Tuning a minibinder against a PTS EIIA domain from Holdemania

Our target was a PTS EIIA type-4 domain-containing protein from Holdemania: MITKLSIMALKRTNGKRNNVKYLIASHGEYAAGLASAVRRLAGENPDVTALCAYTDEVPLETHMQKIMAGHEAETWIIMTDLLGGSVNQYMMRSLLKPNCHLLTGVNLELILNVLKLEETDDLAADLQRCVSEAQNRICYVNSIIQKKGSES

We started from this 90-residue minibinder: SKIEKLRELGERYAKMMREEGYDEAAEKFESAVEKMAEALESEDGDEETIIRNAAIAFTYMSDFYLRNKNEPIKELFDRFIKLAAELLSQ

Predicted starting complex, target first:
């Protein structure tokens, strides 16, 4: 029963997920590594684009133009490596567009949380929740048992 | 005018930055805001100059907010983004 409902939700979400684009952008090949890990873990081929900045002589702007061509009006979830780094600074322009959502400090936990999102009435609230949950999974495991309540 | 409102919001945000000791960041942020405003007012100002300086401004605002999380800072940031987007959609 639960599997049947999950399959039906995925079929409806597939139509809406086809309208959602995912971009991972990084200094160097970190984005490609994350995309590779996602593909192995998901068992499917999710539509996640990796932009590996400064790995060639092509300007970041030119890479973005190619990636977004024909999809400018779709919902974009953009995930960058470092807040305030040059990749993130470039992507801050996306804040001018209501169809773009910018996340930073991306890791595998965060991207997996984001990819699992279903159709939502409040994508911004859902993305904030994805971030909070991923942050909680960055931890010093040795101290978890000893320091309950002090980790807030 | 909306452009003068943009400057006003920028000045208020930079003041908050300086109150927390971020004088150099505030100066760079104000420079980006002024370059935006000048390009918006100029007949020969181009859209890319406006967008580039908005991205610079947003970067300094985001970093400051993350380091000094409080509602007055968030409110000004949200208002600044909305106003910048309105000015570019005209």
């Amino acid at each position: 029963m639960i599997t049947k409902l999950s399959i039906m939700a995925l079929k409806r979400t597939n139509g809406k997920r086809n309208n959602v684009k995912y971009l991972i952008a990084s200094h160097g090949e970190y984005a490609a590594g994350l995309a590779s890990a996602v593909r192995r873990l998901a068992g499917e081929n999710p539509d996640v684009t990796a932009l590996c900045a400064y790995t060639d002589e092509v300007p970041l702007e030119t890479h973005m133009q190619k990636i977004m061509a024909g999809h400018e009006a779709e919902t974009w979830i953009i995930m960058t490596d470092l807040l305030g780094g040059s990749v993130n600074q470039y992507m801050m322009r996306s804040l001018l567009k209501p169809n773009c959502h910018l996340l930073t400090g991306v890791n595998l936990e965060l991207i997996l949380n984001v990819l699992k999102l279903e159709e939502t009435d409040d994508l911004a609230a859902d993305l904030q929740r994805c971030v909070s949950e991923a942050q909680n999974r960055i931890c010093y495991v040795n101290s978890i048992i000893q320091k309950k309540g002090s980790e807030s | 005018s909306k452009i003068e409102k943009l400057r006003e919001l920028g000045e208020r945000y930079a003041k908050m930055m300086r109150e927390e000791g971020y004088d150099e960041a505030a100066e760079k942020f104000e420079s980006a805001v002024e370059k935006m405003a000048e390009a918006l007012e100029s007949e020969d100002g181009d859209e890319e100059t406006i967008i580039r300086n908005a991205a610079i401004a947003f970067t300094y605002m985001s970093d400051f907010y993350l380091r000094n999380k409080n509602e007055p800072i968030k409110e000004l940031f949200d208002r600044f983004i909305k106003l910048a987007a309105e000015l570019l959609s005209q």

The site on the target comprised Leu83 and Gly84 in a loop, and the helical residues Gln89, Tyr90, Met92, Arg93, Leu95 and Leu96. From the binder's third helix, Glu48 formed a salt bridge with Arg93, Ile51 lay against Arg93 and Leu96, and Ala55 against Met92 and Arg93. Phe58 met Met92, Leu95 and Leu96, Thr59 met Gln89, and Leu66 reached Leu83. From its fourth helix, Ile81 touched Leu95, while Ala85 and Leu88 touched Leu96.

Every structure and binding outcome here was predicted, with no experimental measurement behind it. A script chose the mutations, always in the binder, and each mutant was built on the best design so far, which I'll call the baseline.

Relative to the starting baseline, Arg52Ile + Ile81Ala greatly weakened the predicted association with the target. Arg52 had only grazed the target's Arg93, while Ile81 had rested on Leu95. Alanine may have been too short for that job, but the mutant could not be placed reliably, so we couldn't see what either change did.

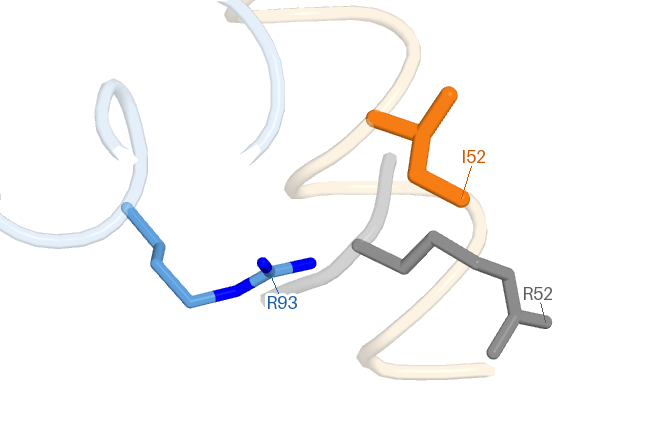
Arg52Ile near Arg93, with the old side chain in gray, the new one in orange and the target's residues in blue. Dashes in these pictures mark polar contacts in a single prediction; only those that persist from model to model count as bonds in the text.

The Leu66Tyr + Ile81Val mutant's modelled engagement faded sharply. Both original residues had met target leucines, Leu66 at Leu83 and Ile81 at Leu95. Perhaps tyrosine's ring was too bulky beside the loop, though with no trustworthy structure that remained a guess.

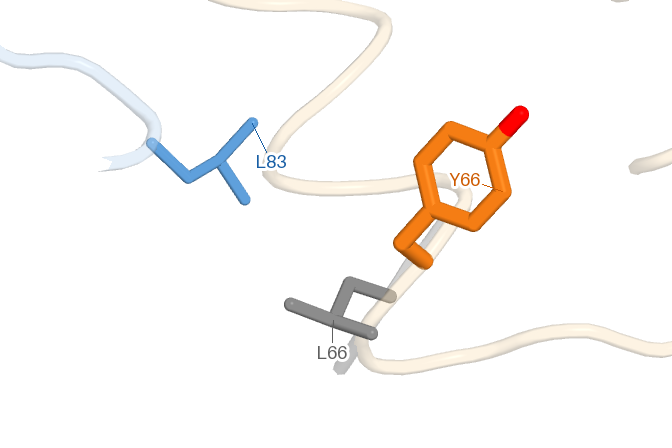
Leu66Tyr beside the target's Leu83, overlaid on the earlier design's pose.

Arg52Asp + Ile81Val was a stronger predicted binder than the baseline. Arg52 had put one positive charge near another, the target's Arg93, and Asp52 now made a salt bridge there. Val81 kept the Leu95 contact. The charge reversal was the likely source of the gain, and valine's presence here cast more suspicion on tyrosine in the previous mutant. We carried both mutations forward as the new baseline.

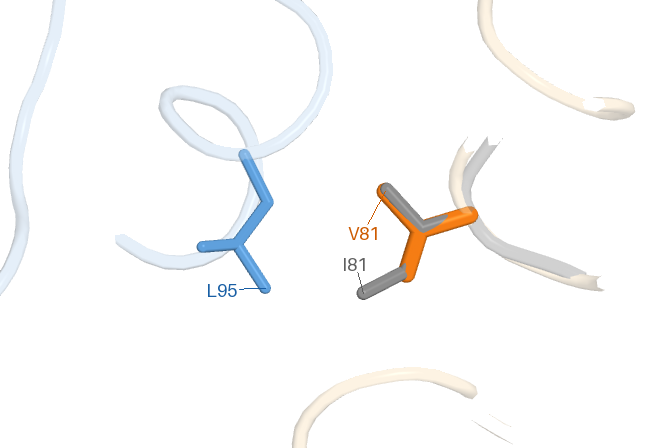
Ile81Val beside the target's Leu95.

Against that baseline, Ile51Trp + Val81Tyr greatly weakened the computed association. Trp51 stayed on the target's Arg93 but traded Leu96 for Lys97, and the binder's Ala85 lost Leu96 too. Tyr81 still lay on Leu95 and even hydrogen-bonded to its backbone. I'd infer that the large rings disturbed the fit around Leu96.

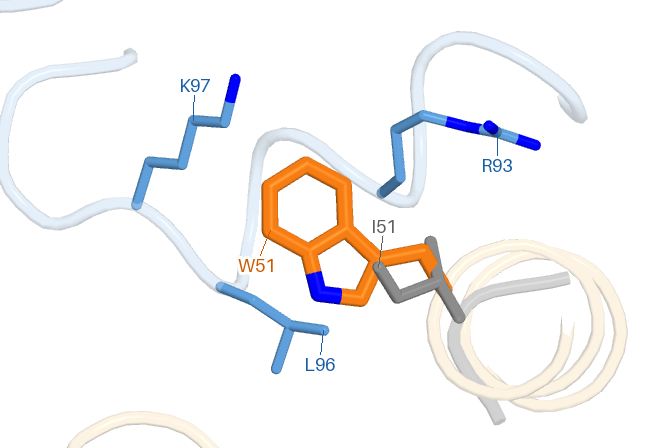
Ile51Trp with the target's Arg93, Leu96 and Lys97.

With Ser62Asp + Asn70Ser, predicted engagement fell steeply. No dependable binding geometry emerged. Ser62 had brushed the target's Leu83 and Met92, whereas Asn70, in a binder loop, had made no lasting contact. Putting a charge beside two hydrophobic side chains costs it water, which made aspartate the likelier cause.

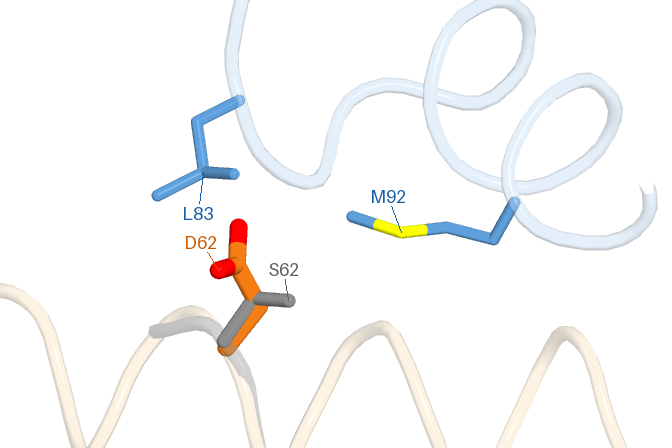
Ser62Asp near the target's Leu83 and Met92, overlaid on the earlier design's pose.

Asp52Pro + Thr59Arg was predicted to be a far weaker binder. Its position on the target was uncertain. Proline removed the charge that paired with Arg93, and it also tends to break helices. Arginine put a long, charged chain where compact Thr59 had met Gln89. Either could have accounted for the result.

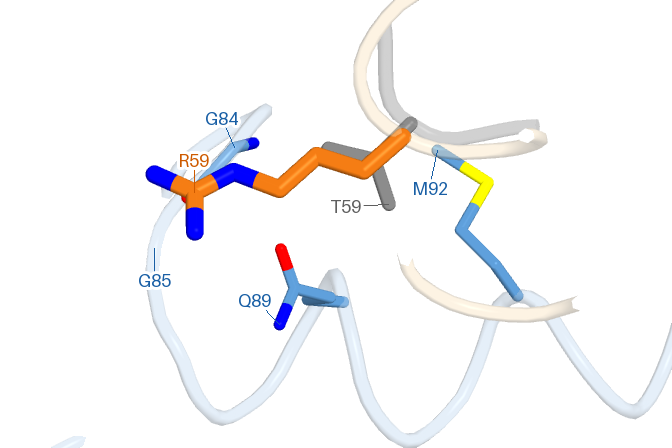
Thr59Arg with the target's Gly84, Gly85, Gln89 and Met92, overlaid on the earlier design's pose.

Phe58Trp + Ala85Glu greatly weakened the modelled association. Of Phe58's three partners, Trp58 retained only Leu96, and Glu85 gave up alanine's contact with that leucine. Elsewhere, Ala55 lost Arg93, Leu66 lost Leu83 and Val81 lost Leu95, while Ile56 gained Gln89 and Thr59 gained Gly84. The binder seemed to have shifted, perhaps to accommodate a larger ring and a charge beside the hydrophobic patch.

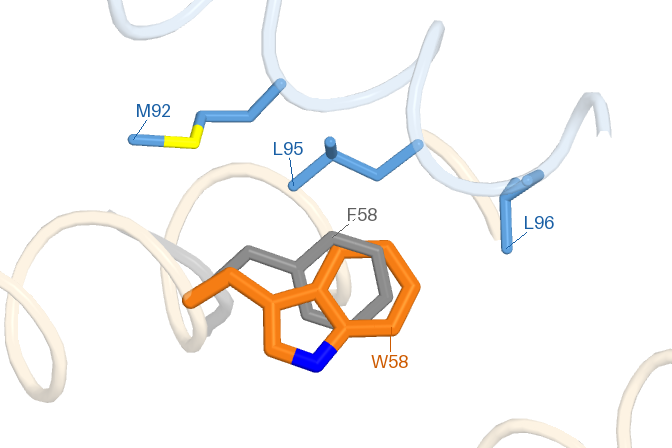
Phe58Trp with the target's Met92, Leu95 and Leu96.

The Asp52Leu + Asp63Asn mutant's predicted engagement dropped a long way. We again had no reliable complex to inspect. Asp63 had only skimmed the target's Leu83, and asparagine was a modest change in shape. Leucine, though, could not make Asp52's salt bridge with Arg93, which seemed the more serious loss.

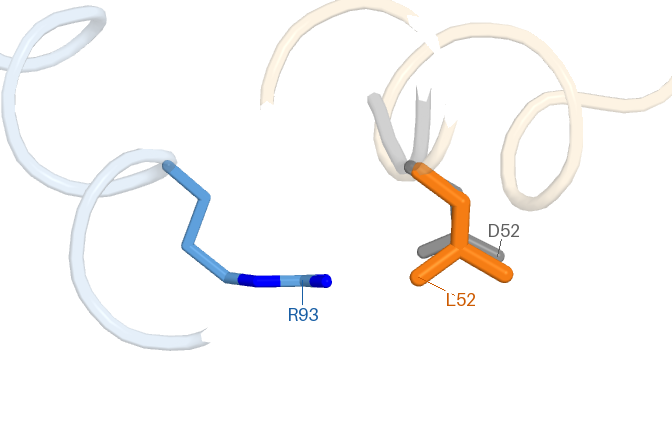
Asp52Leu near the target's Arg93, overlaid on the earlier design's pose.

Ala85Ser + Leu88Phe was a weaker computed binder than the baseline. Yet both positions still touched the target's Leu96, Ser85 added a hydrogen bond to its backbone, and the binder's Ala54 joined them. The contacts did not explain the decline, a reminder that extra contacts need not mean a better fit.

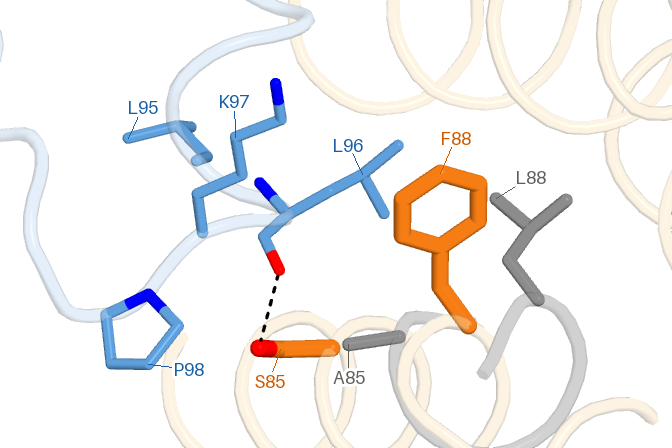
Ala85Ser + Leu88Phe with the target's Leu95, Leu96, Lys97 and Pro98.

Asp52Lys + Leu88Met weakened the predicted association. Lys52 restored a positive charge beside the target's Arg93, and the salt bridge became a glancing contact. Met88 stayed on Leu96 and Ala54 gained it, but Val81 slipped off Leu95. Losing the charge pair was the simplest explanation, although methionine could have contributed.

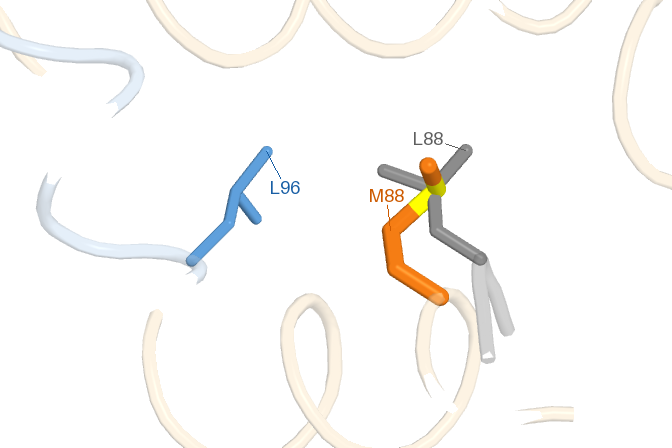
Leu88Met beside the target's Leu96.

With Asp63Val + Leu66Val, the modelled engagement intensified. Where Asp63 had hardly reached the target's Leu83, Val63 settled against it. Val66 kept its own Leu83 contact, and Thr59 picked up Gly84. Two compact hydrophobic side chains plausibly suited this loop leucine better than a pair that included a charge. We couldn't divide the credit, and both went into the new baseline.

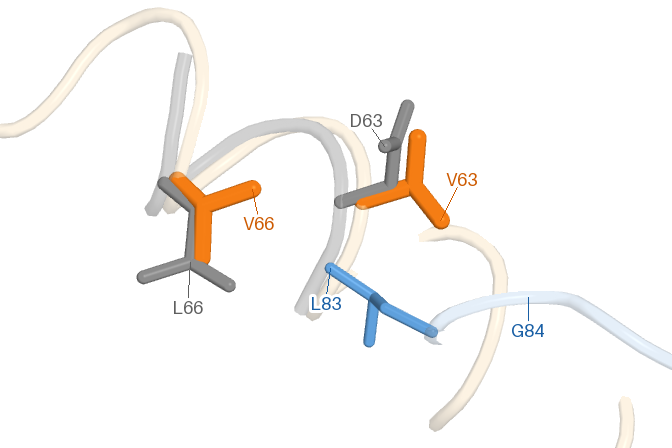
Leu66Val + Asp63Val with the target's Leu83 and Gly84.

Next to this baseline, Ile51Thr + Phe58Ser was a far weaker predicted binder. Thr51 kept the target's Leu96 but lost Arg93, and Ser58 held none of phenylalanine's three partners. Val81 and Ala85 also came away from Leu95 and Leu96. The small, polar replacements had apparently hollowed out the hydrophobic center of the interface.

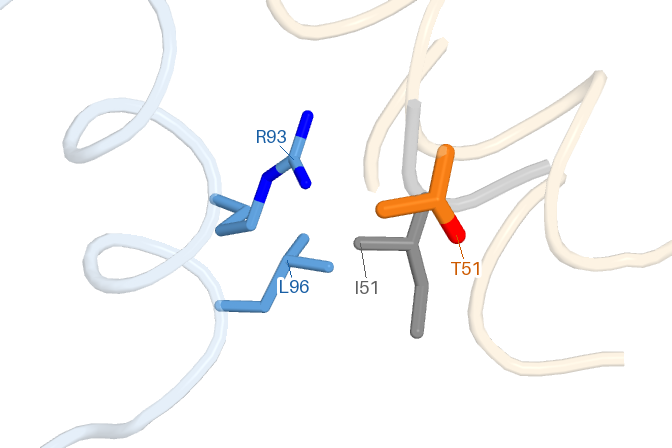
Ile51Thr with the target's Arg93 and Leu96.

Ile56Thr + Phe58Met left the computed association essentially unaltered. Met58 reached Met92, Leu95 and Leu96 just as phenylalanine had, suggesting that an aromatic ring was not essential. Thr56 turned a marginal contact with the target's Gln89 into a hydrogen bond, while Ile51 lost Leu96. Gains and losses may have cancelled, and we kept the baseline.

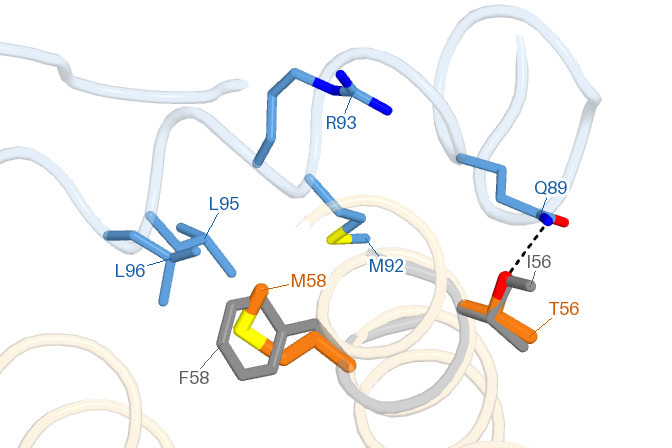
Phe58Met + Ile56Thr with the target's Gln89, Met92, Arg93, Leu95 and Leu96.

The Asp52Glu + Thr59Asn mutant's predicted engagement faded markedly. Glu52 kept the negative charge but made only slight contact with the target's Arg93. Asn59 retained Gly84 and Gln89, added Met92 and hydrogen-bonded to Gln89. Those additions did not rescue the pair, which suggested that the salt bridge mattered and depended on side-chain length as well as charge.

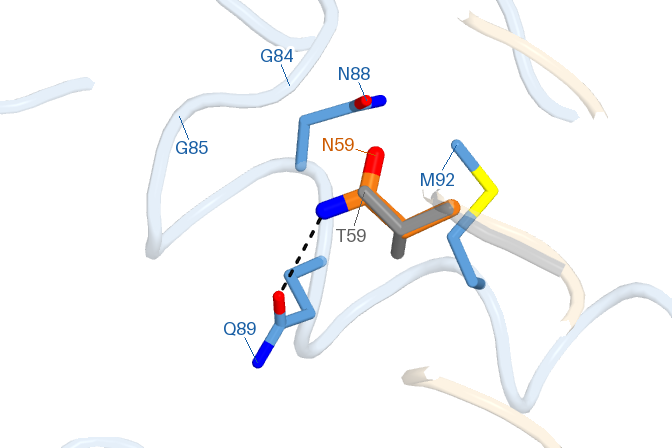
Thr59Asn with the target's Gly84, Gly85, Asn88, Gln89 and Met92.

Ala55Leu + Phe58Gln was a much weaker modelled binder. It found no convincing placement. Ala55 had sat close against the target's Met92 and Arg93, where leucine may not have had room. Glutamine, meanwhile, offered a polar amide to the hydrophobic patch that Phe58 had covered.

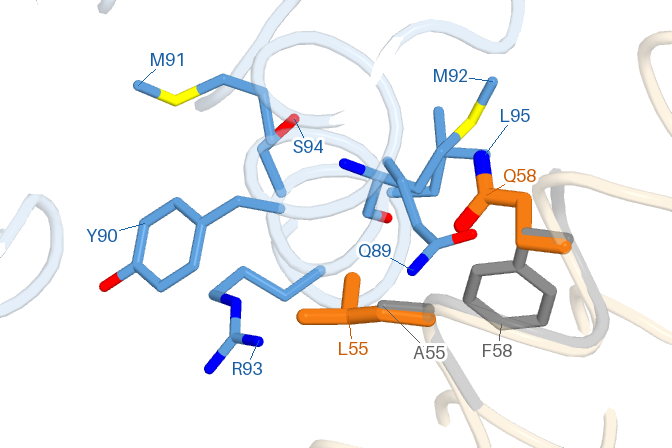
Ala55Leu + Phe58Gln with the target's residues Gln89 through Leu95, overlaid on the earlier design's pose.

Phe58Trp + Leu88Ala weakened the predicted association. This time Trp58 kept Met92, Leu95 and Leu96, Ala88 still touched Leu96, and Thr59 gained Met92. But Ala55 lost Arg93, Val81 lost Leu95 and Ala85 lost Leu96. Those three contacts had also gone in the earlier Trp58 mutant, hinting that the larger ring pushed its neighbors off the target.

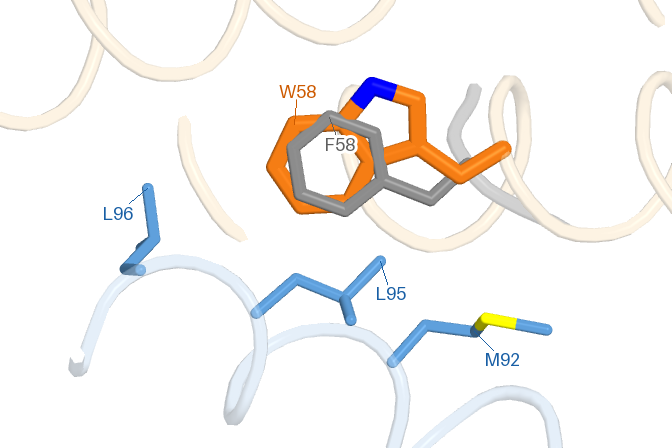
Phe58Trp with the target's Met92, Leu95 and Leu96.

With Ile56Tyr + Val66Thr, computed engagement declined. Tyr56 made fuller contact with the target's Gln89 than isoleucine had, and Thr66 remained on Leu83, so no missing contact explained it. Threonine has valine's shape with a hydroxyl in place of a methyl, and that polarity may have suited the leucine poorly.

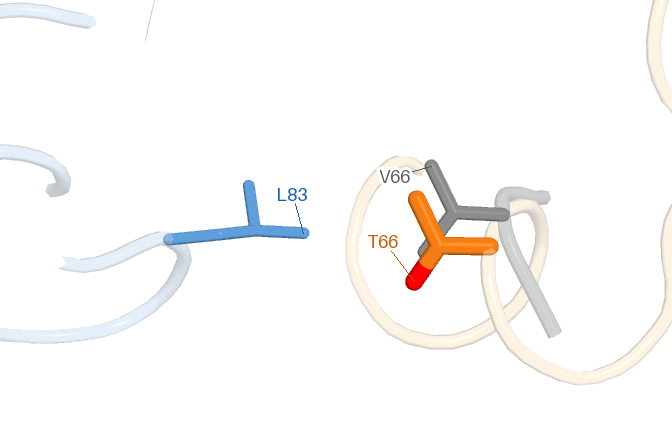
Val66Thr beside the target's Leu83.

Ala85Met + Leu88Tyr was predicted to bind about as well as the baseline. Met85 moved from the target's Leu96 to Pro98, Tyr88 stayed on Leu96, and Val81 lost Leu95. This edge of the interface seemed able to absorb some larger side chains, but without benefit, so the baseline stood.

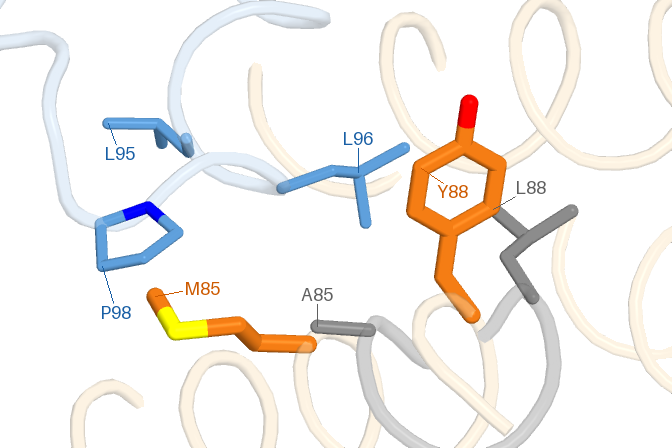
Ala85Met + Leu88Tyr with the target's Leu95, Leu96 and Pro98.

The best design overall thus carried Arg52Asp + Asp63Val + Leu66Val + Ile81Val. It was predicted to bind far better than the start, with a confidently modelled interface. Here is its sequence: SKIEKLRELGERYAKMMREEGYDEAAEKFESAVEKMAEALESEDGDEETIIDNAAIAFTYMSVFYVRNKNEPIKELFDRFVKLAAELLSQ

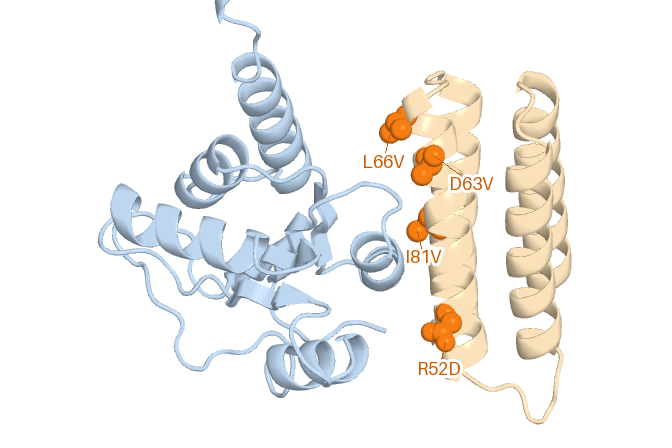
The final complex, with the target in pale blue, the binder in pale orange and the side chains that differ from the start as orange spheres.

So what did this target want? Since mutations came in pairs, the lessons about single positions were inferences. The predictions favored a hydrophobic center over the target's Met92, Leu95 and Leu96, built around the binder's Phe58, with methionine a possible substitute. Around it stood Ile51, a small Ala55, Val81, Ala85 and Leu88. They also favored aspartate at binder position 52 to pair with the target's Arg93, compact Thr59 against Gly84 and Gln89, and valines at 63 and 66 against Leu83.

The predictions went against mutants that replaced Asp52, even with glutamate, and those with tryptophan or a polar residue at 58. They also disfavored mutants with extra bulk at 51, 55, 59, 66 or 81, or a new acid at 62 or 85. No mutant that added a hydrogen bond came out ahead. What the models preferred was closely fitted hydrophobic side chains and a well-placed salt bridge.